Q: A tryptophan perched in a loop beside an arginine stands out at this site on atp23, the mitochondrial inner membrane protease of Emericella nidulans. The target sequence is: MPNSQTSNSQPQVSEKDVDTGFRKGDDTFTHWRNVFNILTGRMTDEGIEQFRVARDLRNEAADCKRCEDQRDYLLQWSPIIRYMSDSIRQLGGDLSSHNIYCRRCTNRKAGGFDPEYGILICANEMKDQGHLEDTMAHEMVHAYDHLRFKVDWTNNLRHAACTEIRASSLSGECRWAREFFRRGQWKLTQQHQECVRRRAVLSVMARPGCQDKGHAEKVVNEVWDSCFRDTRPFDEIFR

My starting minibinder, 65 residues long, is: MEKLESFSFKKGVRLTLYRYKVDGKNVYYLIASYSDDDGGSIFFKVKWSKNEKKVRRLFRRLVRR

Predicted starting complex, target first:
Amino acid sequence: MPNSQTSNSQPQVSEKDVDTGFRKGDDTFTHWRNVFNILTGRMTDEGIEQFRVARDLRNEAADCKRCEDQRDYLLQWSPIIRYMSDSIRQLGGDLSSHNIYCRRCTNRKAGGFDPEYGILICANEMKDQGHLEDTMAHEMVHAYDHLRFKVDWTNNLRHAACTEIRASSLSGECRWAREFFRRGQWKLTQQHQECVRRRAVLSVMARPGCQDKGHAEKVVNEVWDSCFRDTRPFDEIFR
Amino acid sequence: MEKLESFSFKKGVRLTLYRYKVDGKNVYYLIASYSDDDGGSIFFKVKWSKNEKKVRRLFRRLVRR
């Protein structure tokens, strides 16, 4: 008695019928076949994502170990990380290795700050120690802001915009030192500000209360002058 | 933290070399800063290292430009 009920759940996936160009396997041949397919354009966007996911899963233990080692090194030696840690402590907070977490993430973001749990670093998204340093400093500015004026992450887009402007600016992630010194261009401040604005708009767009890009831009512009010029806690040290 | 040297470029850009002590050891921190027409200051890291020669070499190279 043939059961046609299974016809709706056709085995619609054989690798031959739905060809993303990605092939499962950890062997050397399969790896180079996947790389070849990426470089020659024989892999779909879905196939590229399948390759990235497989790579991140394979590398998870190593990525997290490296992230934790570099986190601890930066907590000990990095001037900006030490200064942010001290500033947070002066406000009654505590950020250290026990609440800065290295994990594999799936959202392609570098990390995040949660007032209750601390800092998340996406180990699989870290390019190098400098990128980790920038990410840690960025999230520590959020922690500092939260302790200083009780950021309303849920209901106040102006608060979210303000702390993002500050974090993107003060972390150094929008640095243009290579461009500044290589080209001798005197538009360094314009390029820095454009980077900070863009990151702040993207961050506000991700918040639940944000309607669209235009709404995010309006909010960022409304708080820009006050928040971009607010260089605490650095204004007493580096003036 | 101790300021060791500073150089001001045109248009309000300044490069400053600092020395920090961490557990009795020196760490050198090179910071760029700038002001806009309204007097605001923004700071960003250029480089830090425990190797003084490396950071001072970069400072001198950047100042000569």
């Amino acid at each position: 008695m043939p059961n046609s009920q299974t016809s709706n759940s056709q085995p619609q996936v054989s690798e031959k019928d739905v060809d993303t160009g990605f092939r499962k396997g950890d062997d050397t041949f399969t790896h180079w076949r996947n790389v070849f397919n990426i470089l020659t354009g024989r892999m779909t966007d879905e196939g590229i994502e399948q390759f990235r996911v497989a790579r991140d899963l394979r590398n998870e233990a190593a990525d997290c170990k490296r992230c934790e080692d570099q986190r601890d090194y930066l907590l000990q030696w990095s001037p900006i990380i030490r200064y942010m840690s001290d500033s947070i402590r002066q406000l009654g907070g505590d950020l250290s290795s026990h609440n800065i977490y290295c994990r594999r993430c799936t959202n392609r973001k570098a990390g995040g700050f949660d007032p209750e749990y601390g800092i998340l670093i996406c180990a699989n998204e870290m390019k190098d120690q400098g990128h980790l340093e920038d990410t840690m400093a960025h999230e520590m500015v959020h922690a500092y802001d939260h302790l200083r004026f009780k950021v309303d992450w849920t209901n106040n887009l102006r608060h979210a915009a303000c702390t993002e402007i500050r974090a993107s600016s003060l972390s150094g992630e929008c640095r243009w030192a290579r461009e500044f010194f290589r080209r001798g261009q005197w538009k360094l401040t314009q390029q820095h500000q454009e980077c900070v604005r863009r990151r702040a708009v993207l961050s506000v767009m991700a918040r639940p209360g944000c309607q669209d890009k235009g709404h995010a831009e309006k909010v960022v512009n409304e708080v820009w002058d006050s928040c971009f010029r607010d260089t605490r806690p650095f204004d007493e040290i580096f003036r | 933290m101790e300021k060791l040297e500073s150089f001001s470029f045109k248009k309000g850009v300044r490069l400053t070399l600092y020395r920090y002590k961490v557990d009795g050891k020196n760490v050198y921190y090179l910071i760029a800063s700038y002001s806009d027409d309204d007097g605001g200051s923004i700071f960003f890291k250029v480089k830090w290292s425990k190797n003084e020669k490396k950071v001072r070499r970069l400072f001198r190279r950047l100042v000569r430009r």

How are its variants judged?

A: Each is compared with the template, the best design so far. Every contact and binding outcome is inferred from predicted structures, and nothing is measured. All mutations are in the binder, and any residue numbered above 65 belongs to the target.

Q: So if I introduce p.Lys50Leu, does binding go down?

A: Yes, predicted binding drops sharply. Both side chains at this loop position rest against target Trp77, but with leucine the binder shifts, and its Met1 and Tyr18 lose target Phe238. Lysine may suit the spot because it can lie along an aromatic ring while keeping its charged tip in water.

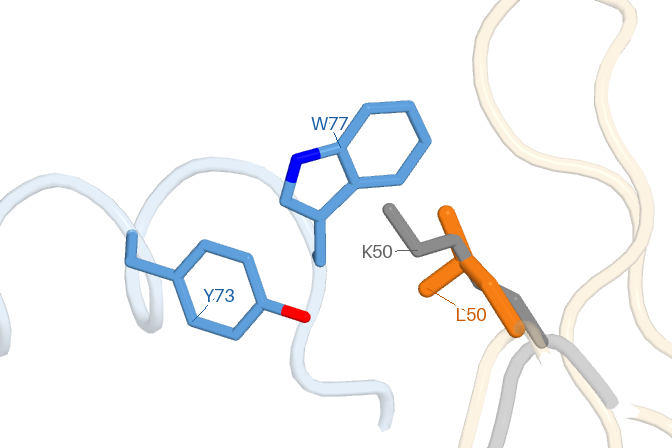
The p.Lys50Leu mutation, with the old side chain in gray, the new one in orange, and target Tyr73 and Trp77 in blue. The close-ups each come from a single predicted structure, whose polar contacts are dashed; the description keeps to bonds found in a majority of the models.

Q: How does the p.Leu62Tyr variant stack up against the template on binding?

A: Roughly level in the prediction, so the template stays. Either residue in the binder's helix leans on target Phe181, and an aromatic ring seems to add little.

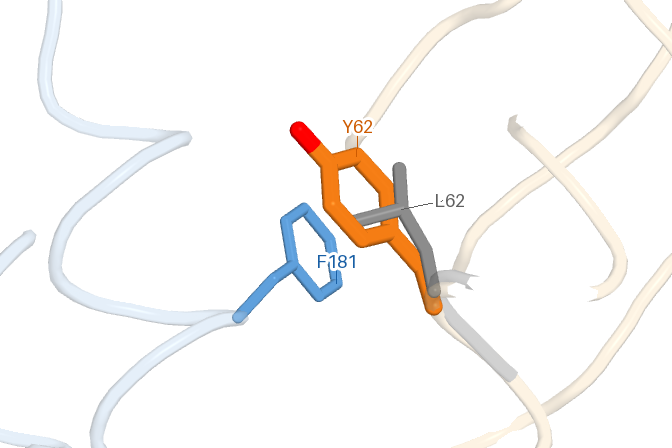
The p.Leu62Tyr mutation with target Phe181.

Q: Could p.Tyr29Phe, p.Phe43Ile and p.Arg65Leu together weaken the interaction with the target?

A: Unlikely; it is predicted to stay similar, and none is kept. Position 29 in strand 3 retains target Pro79 but loses Phe238. Position 43 in strand 4 keeps Phe238 and trades Phe234 for Thr231. At the binder's tail, leucine only grazes Phe181, where arginine makes fuller contact.

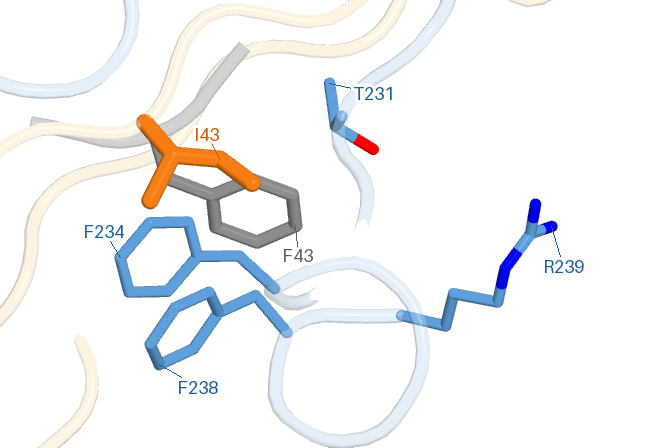
The p.Phe43Ile mutation with target Thr231, Phe234, Phe238 and Arg239.

Q: If I introduce p.Tyr18Phe, p.Ala32Ile and p.Lys45Trp, does binding go down?

A: No, predicted binding rises slightly, and this becomes the template. Lys45 in strand 4 forms salt bridges with target Glu133 and Asp134 but sits near the similarly charged Arg175. Tryptophan instead lies against Ile80, Glu133 and Arg175 and hydrogen-bonds to the Ser171 backbone, while its own backbone bonds to Arg175. In strand 3, Ile32 reaches Leu188, where alanine has no steady partner. Position 18 in strand 2 keeps Phe238. Added packing and reduced repulsion may help, though no mutation can be credited alone.

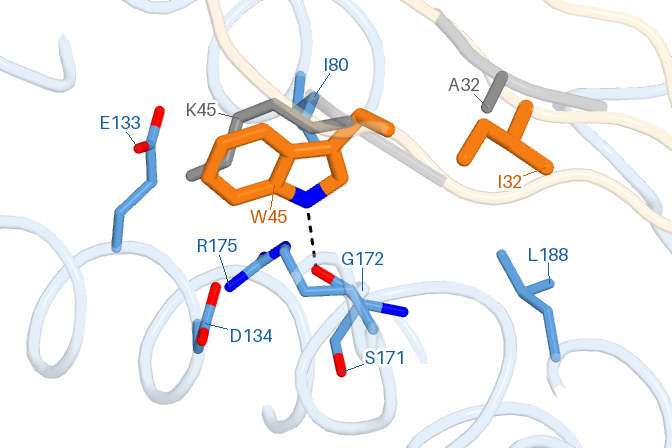
The p.Lys45Trp and p.Ala32Ile mutations with target Ile80, Glu133, Asp134, Ser171, Gly172, Arg175 and Leu188.

Q: How does a variant with p.Val22Thr, p.Tyr29Leu and p.Asp36Gln compare with the template?

A: About even on predicted binding, so it is set aside. Thr22 in strand 2 stays against target Trp77 and Arg82, adding hydrogen bonds to Arg82 and the Gln76 backbone. Leu29 keeps Pro79. Position 36 in strand 3 gives up its salt bridge with Arg229 and touches Phe228. The gains and losses may cancel.

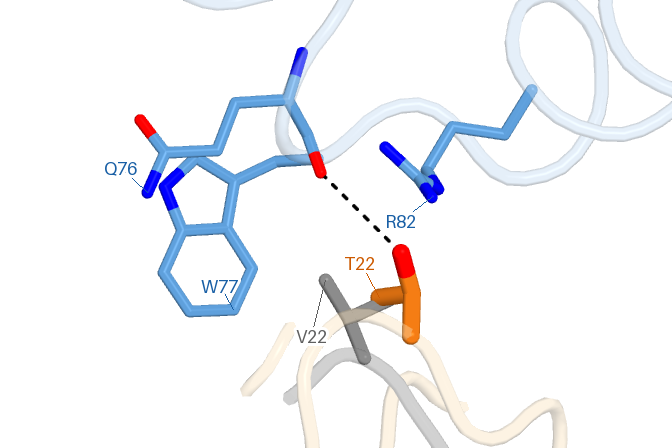
The p.Val22Thr mutation with target Gln76, Trp77 and Arg82.

Q: Could p.Phe44Glu weaken the interaction?

A: Unlikely; it is predicted to strengthen it, and it joins the template. Phenylalanine in strand 4 contacts target Arg175, Leu188 and His192. Glutamate forms a salt bridge with Arg175 and hydrogen-bonds to the backbone of Trp176, that loop tryptophan, and Ala177. A positive charge beside backbone NH groups is a natural home for a carboxylate, which probably explains the gain. The binder also resettles, bringing its Phe9 onto Phe181 and its Val13 onto Phe180.

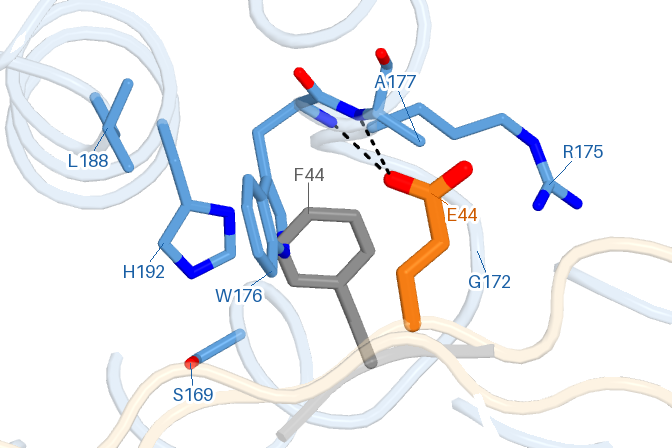
The p.Phe44Glu mutation with target Ser169, Gly172, Arg175, Trp176, Ala177, Leu188 and His192.

Q: So if I introduce p.Phe9Lys, p.Ser33Gln and p.Glu44Phe, does binding go down?

A: Yes, it drops in the prediction, and the template stands. Phe44 still touches target Arg175 and Trp176 but cannot make glutamate's polar bonds. Position 9 in strand 1 loses Phe180 and Phe181, and Gln33 in strand 3 only brushes Phe238, against which serine sits closely. Any of these losses could contribute.

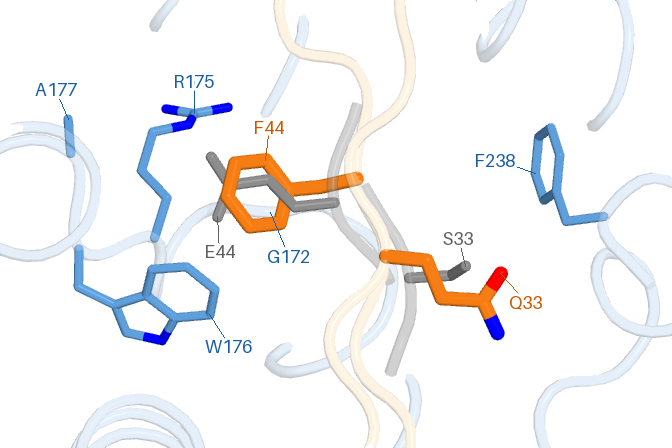
The p.Glu44Phe and p.Ser33Gln mutations with target Gly172, Arg175, Trp176, Ala177 and Phe238.

Q: How does p.Ile32Val with p.Tyr34Phe stack up against the template?

A: Probably behind it on predicted binding, so neither is kept. Both lie in strand 3. Position 32 retains target Trp176, Ala177 and Phe181 but loses Phe180, while position 34 retains Trp176 and Thr189 but loses Leu188. Trimming both side chains may leave this hydrophobic patch less well covered.

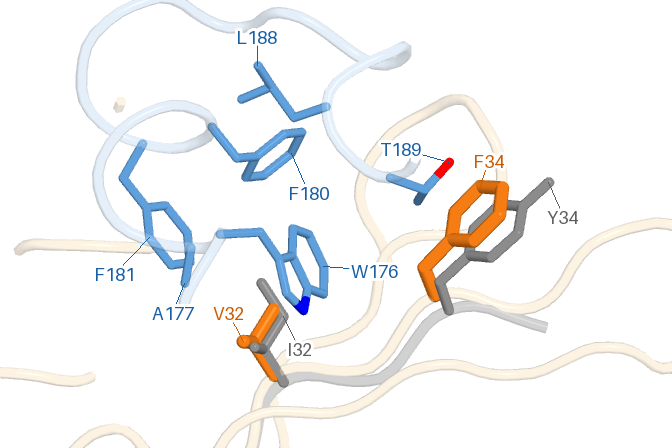
The p.Ile32Val and p.Tyr34Phe mutations with target Trp176, Ala177, Phe180, Phe181, Leu188 and Thr189.

Q: Could p.Gly39Ile with p.Phe43Ile weaken the interaction?

A: Unlikely; a slight strengthening is predicted, and both enter the template. In strand 4, Ile39 reaches target Thr189 and Phe228, where glycine has no lasting contact. Ile43 keeps Phe234 and Phe238 but lets go of Leu170 and Thr231, and the backbone of binder Asp37 gains a hydrogen bond to Arg229. New packing at 39 is a plausible cause, but it is not tested alone.

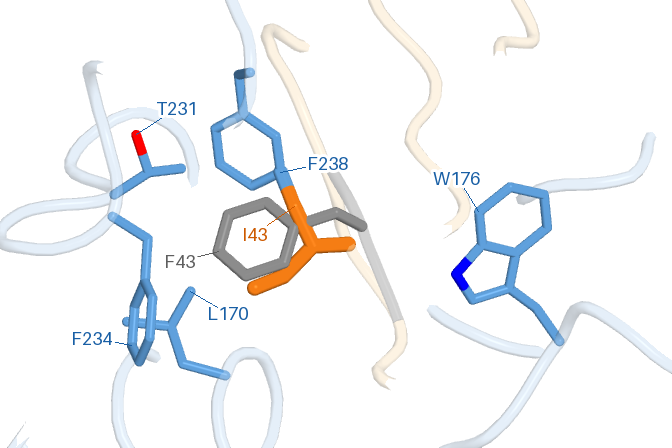
The p.Phe43Ile mutation with target Leu170, Trp176, Thr231, Phe234 and Phe238.

Q: If I introduce p.Ile32Val by itself, does binding go down?

A: Yes, predicted binding falls steeply, so isoleucine stays. Valine keeps target Phe180 and Phe181 but loses Trp176 and Ala177, and binder Tyr34 also comes off Trp176. Being a carbon smaller, valine seems unable to span the whole patch.

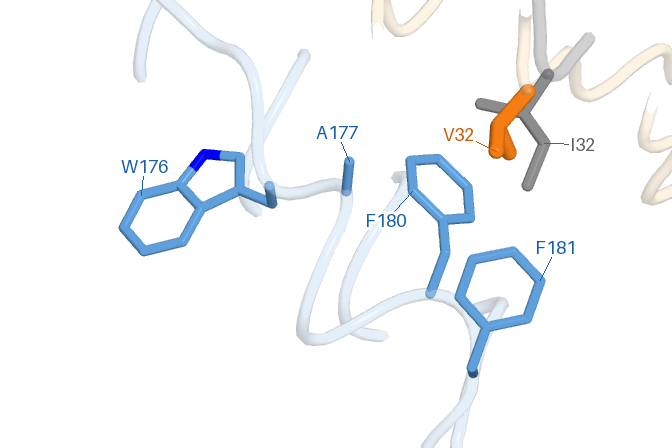
The p.Ile32Val mutation with target Trp176, Ala177, Phe180 and Phe181.

Q: How does a variant with p.Met1Leu, p.Ile32Tyr and p.Trp45Ile fare against the template?

A: Far behind it in the prediction, and it is discarded. In the template, the N-terminal Met1 touches target Tyr83, Ile32 covers the Trp176 patch, and Trp45 lies against Pro79, Ile80, Phe234 and Ile237. The variant cannot be placed reliably on the target, so there are no new contacts to read. Crowding at 32 and lost bulk at 45 are only guesses.

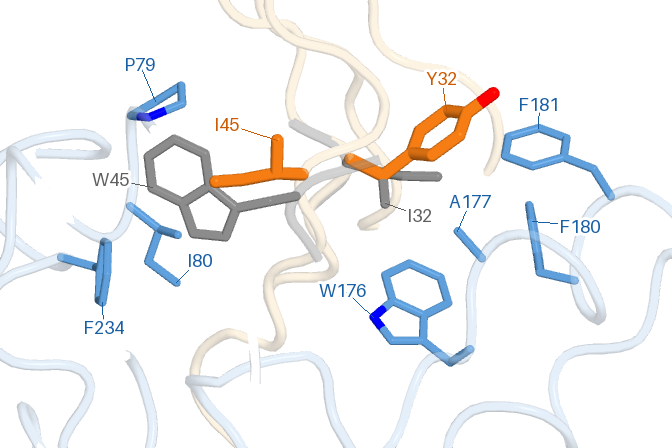
The p.Trp45Ile and p.Ile32Tyr mutations with target Pro79, Ile80, Trp176, Ala177, Phe180, Phe181 and Phe234.

Q: Could p.Ile32Leu weaken the interaction?

A: Unlikely; it is expected to strengthen it, and leucine is carried forward. Both isomers touch target Trp176, Ala177, Phe180 and Phe181, so the contacts do not explain the gain. Leucine branches farther from the backbone and may fit among the rings more comfortably.

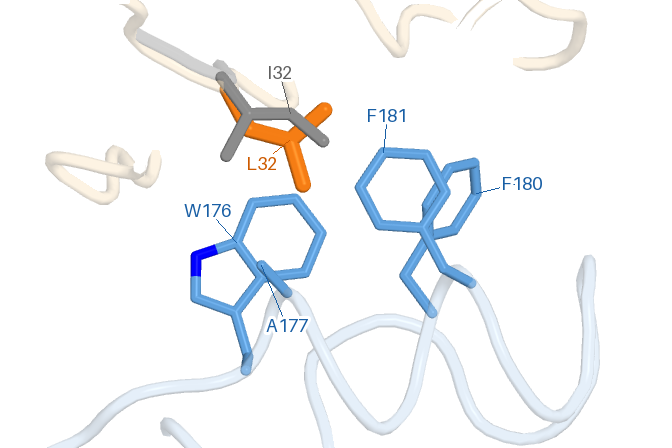
The p.Ile32Leu mutation with target Trp176, Ala177, Phe180 and Phe181.

Q: So if I introduce p.Glu44Phe alone, does binding go down?

A: Yes, the predicted drop is large, and glutamate stays. The salt bridge to target Arg175 and the hydrogen bonds to the Trp176 and Ala177 backbone disappear, and the ring settles against Phe180, Leu188 and Thr189. Binder Leu32 also loses Trp176. Hydrophobic contact apparently cannot replace this polar anchor.

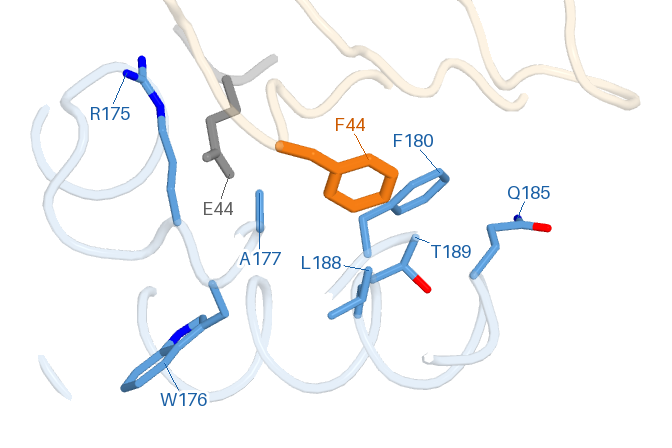
The p.Glu44Phe mutation with target Arg175, Trp176, Ala177, Phe180, Gln185, Leu188 and Thr189.

Q: How do p.Lys10Gly, p.Tyr29Phe and p.Ser41Thr together stack up against the template?

A: Roughly level on computed binding, so the template is unchanged. Position 10 in strand 1 exchanges contact with target Gln185 for a glancing touch of Trp186. Phe29 keeps Pro79, suggesting that the tyrosine hydroxyl matters little. Position 41 in strand 4 only skims the target either way.

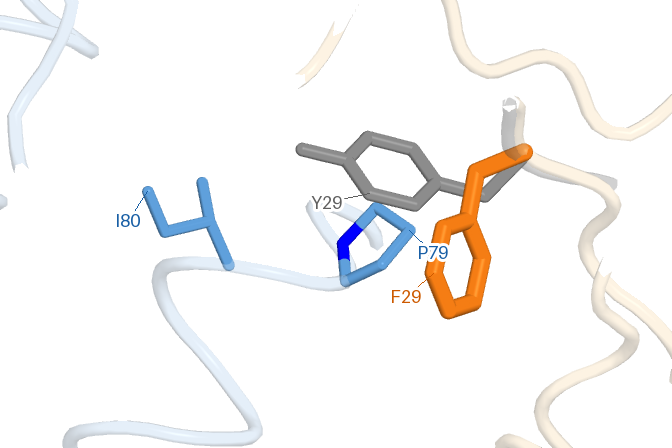
The p.Tyr29Phe mutation with target Pro79 and Ile80.

Q: Could p.Lys11Asp, p.Ser33Thr and p.Arg65Leu weaken the interaction?

A: Unlikely; the prediction is slightly stronger binding, and all three are kept. Loop position 11 has no steady partner before or after. Thr33 stays against target Phe238, and Leu65 stays against Phe181, though without arginine's hydrogen bond to that residue's backbone. Binder Arg14 gains a hydrogen bond to the Ile237 backbone, and Ile43 now touches Ile237. Threonine's preference for strands may help, but the effects cannot be separated.

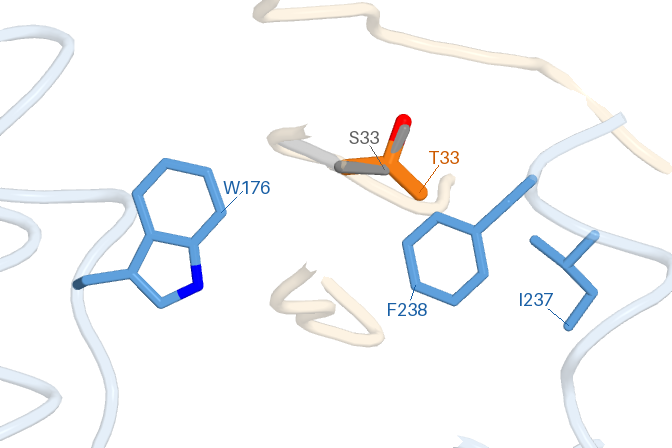
The p.Ser33Thr mutation with target Trp176, Ile237 and Phe238.

Q: Which design comes out best overall?

A: That template, whose sequence is: MEKLESFSFKDGVRLTLFRYKVDGKNVYYLILTYSDDDIGSIIEWVKWSKNEKKVRRLFRRLVRL

It carries p.Lys11Asp, p.Tyr18Phe, p.Ala32Leu, p.Ser33Thr, p.Gly39Ile, p.Phe43Ile, p.Phe44Glu, p.Lys45Trp and p.Arg65Leu. Its predicted binding is far better than the starting design's, and its interface is modelled with confidence.

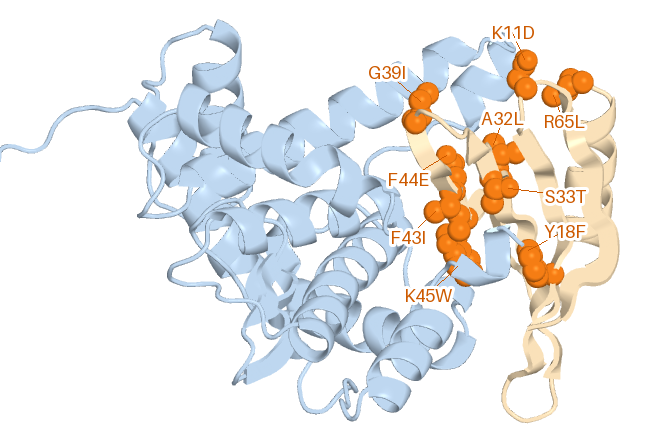
The whole final complex, with the target in pale blue, the binder in pale orange, and side chains that differ from the start as orange spheres.

Q: What does this target want from a binder?

A: The predictions favor a polar anchor surrounded by hydrophobic packing, much of it from strands 3 and 4. The clearest preferences are glutamate at binder position 44, meeting target Arg175 and the adjoining backbone, and leucine at 32, against Trp176, Ala177 and Phe181.

With less direct support, they favor tryptophan at 45 against target Pro79, Ile80 and Phe234, phenylalanine at 9 against Phe180 and Phe181, and a hydrophobic residue at 43 against Phe234 and Phe238. Binder Ile42 and Trp48 also make broad contact, though neither is varied. Positions 29 and 62 appear tolerant of the aromatic and aliphatic swaps tried.

The predictions disfavor phenylalanine at 44, valine at 32 and leucine in place of Lys50, as well as the combination of Leu1, Tyr32 and Ile45. Hydrophobic side chains seem to pay where their shape fits, and to cost where they displace a well-placed charge.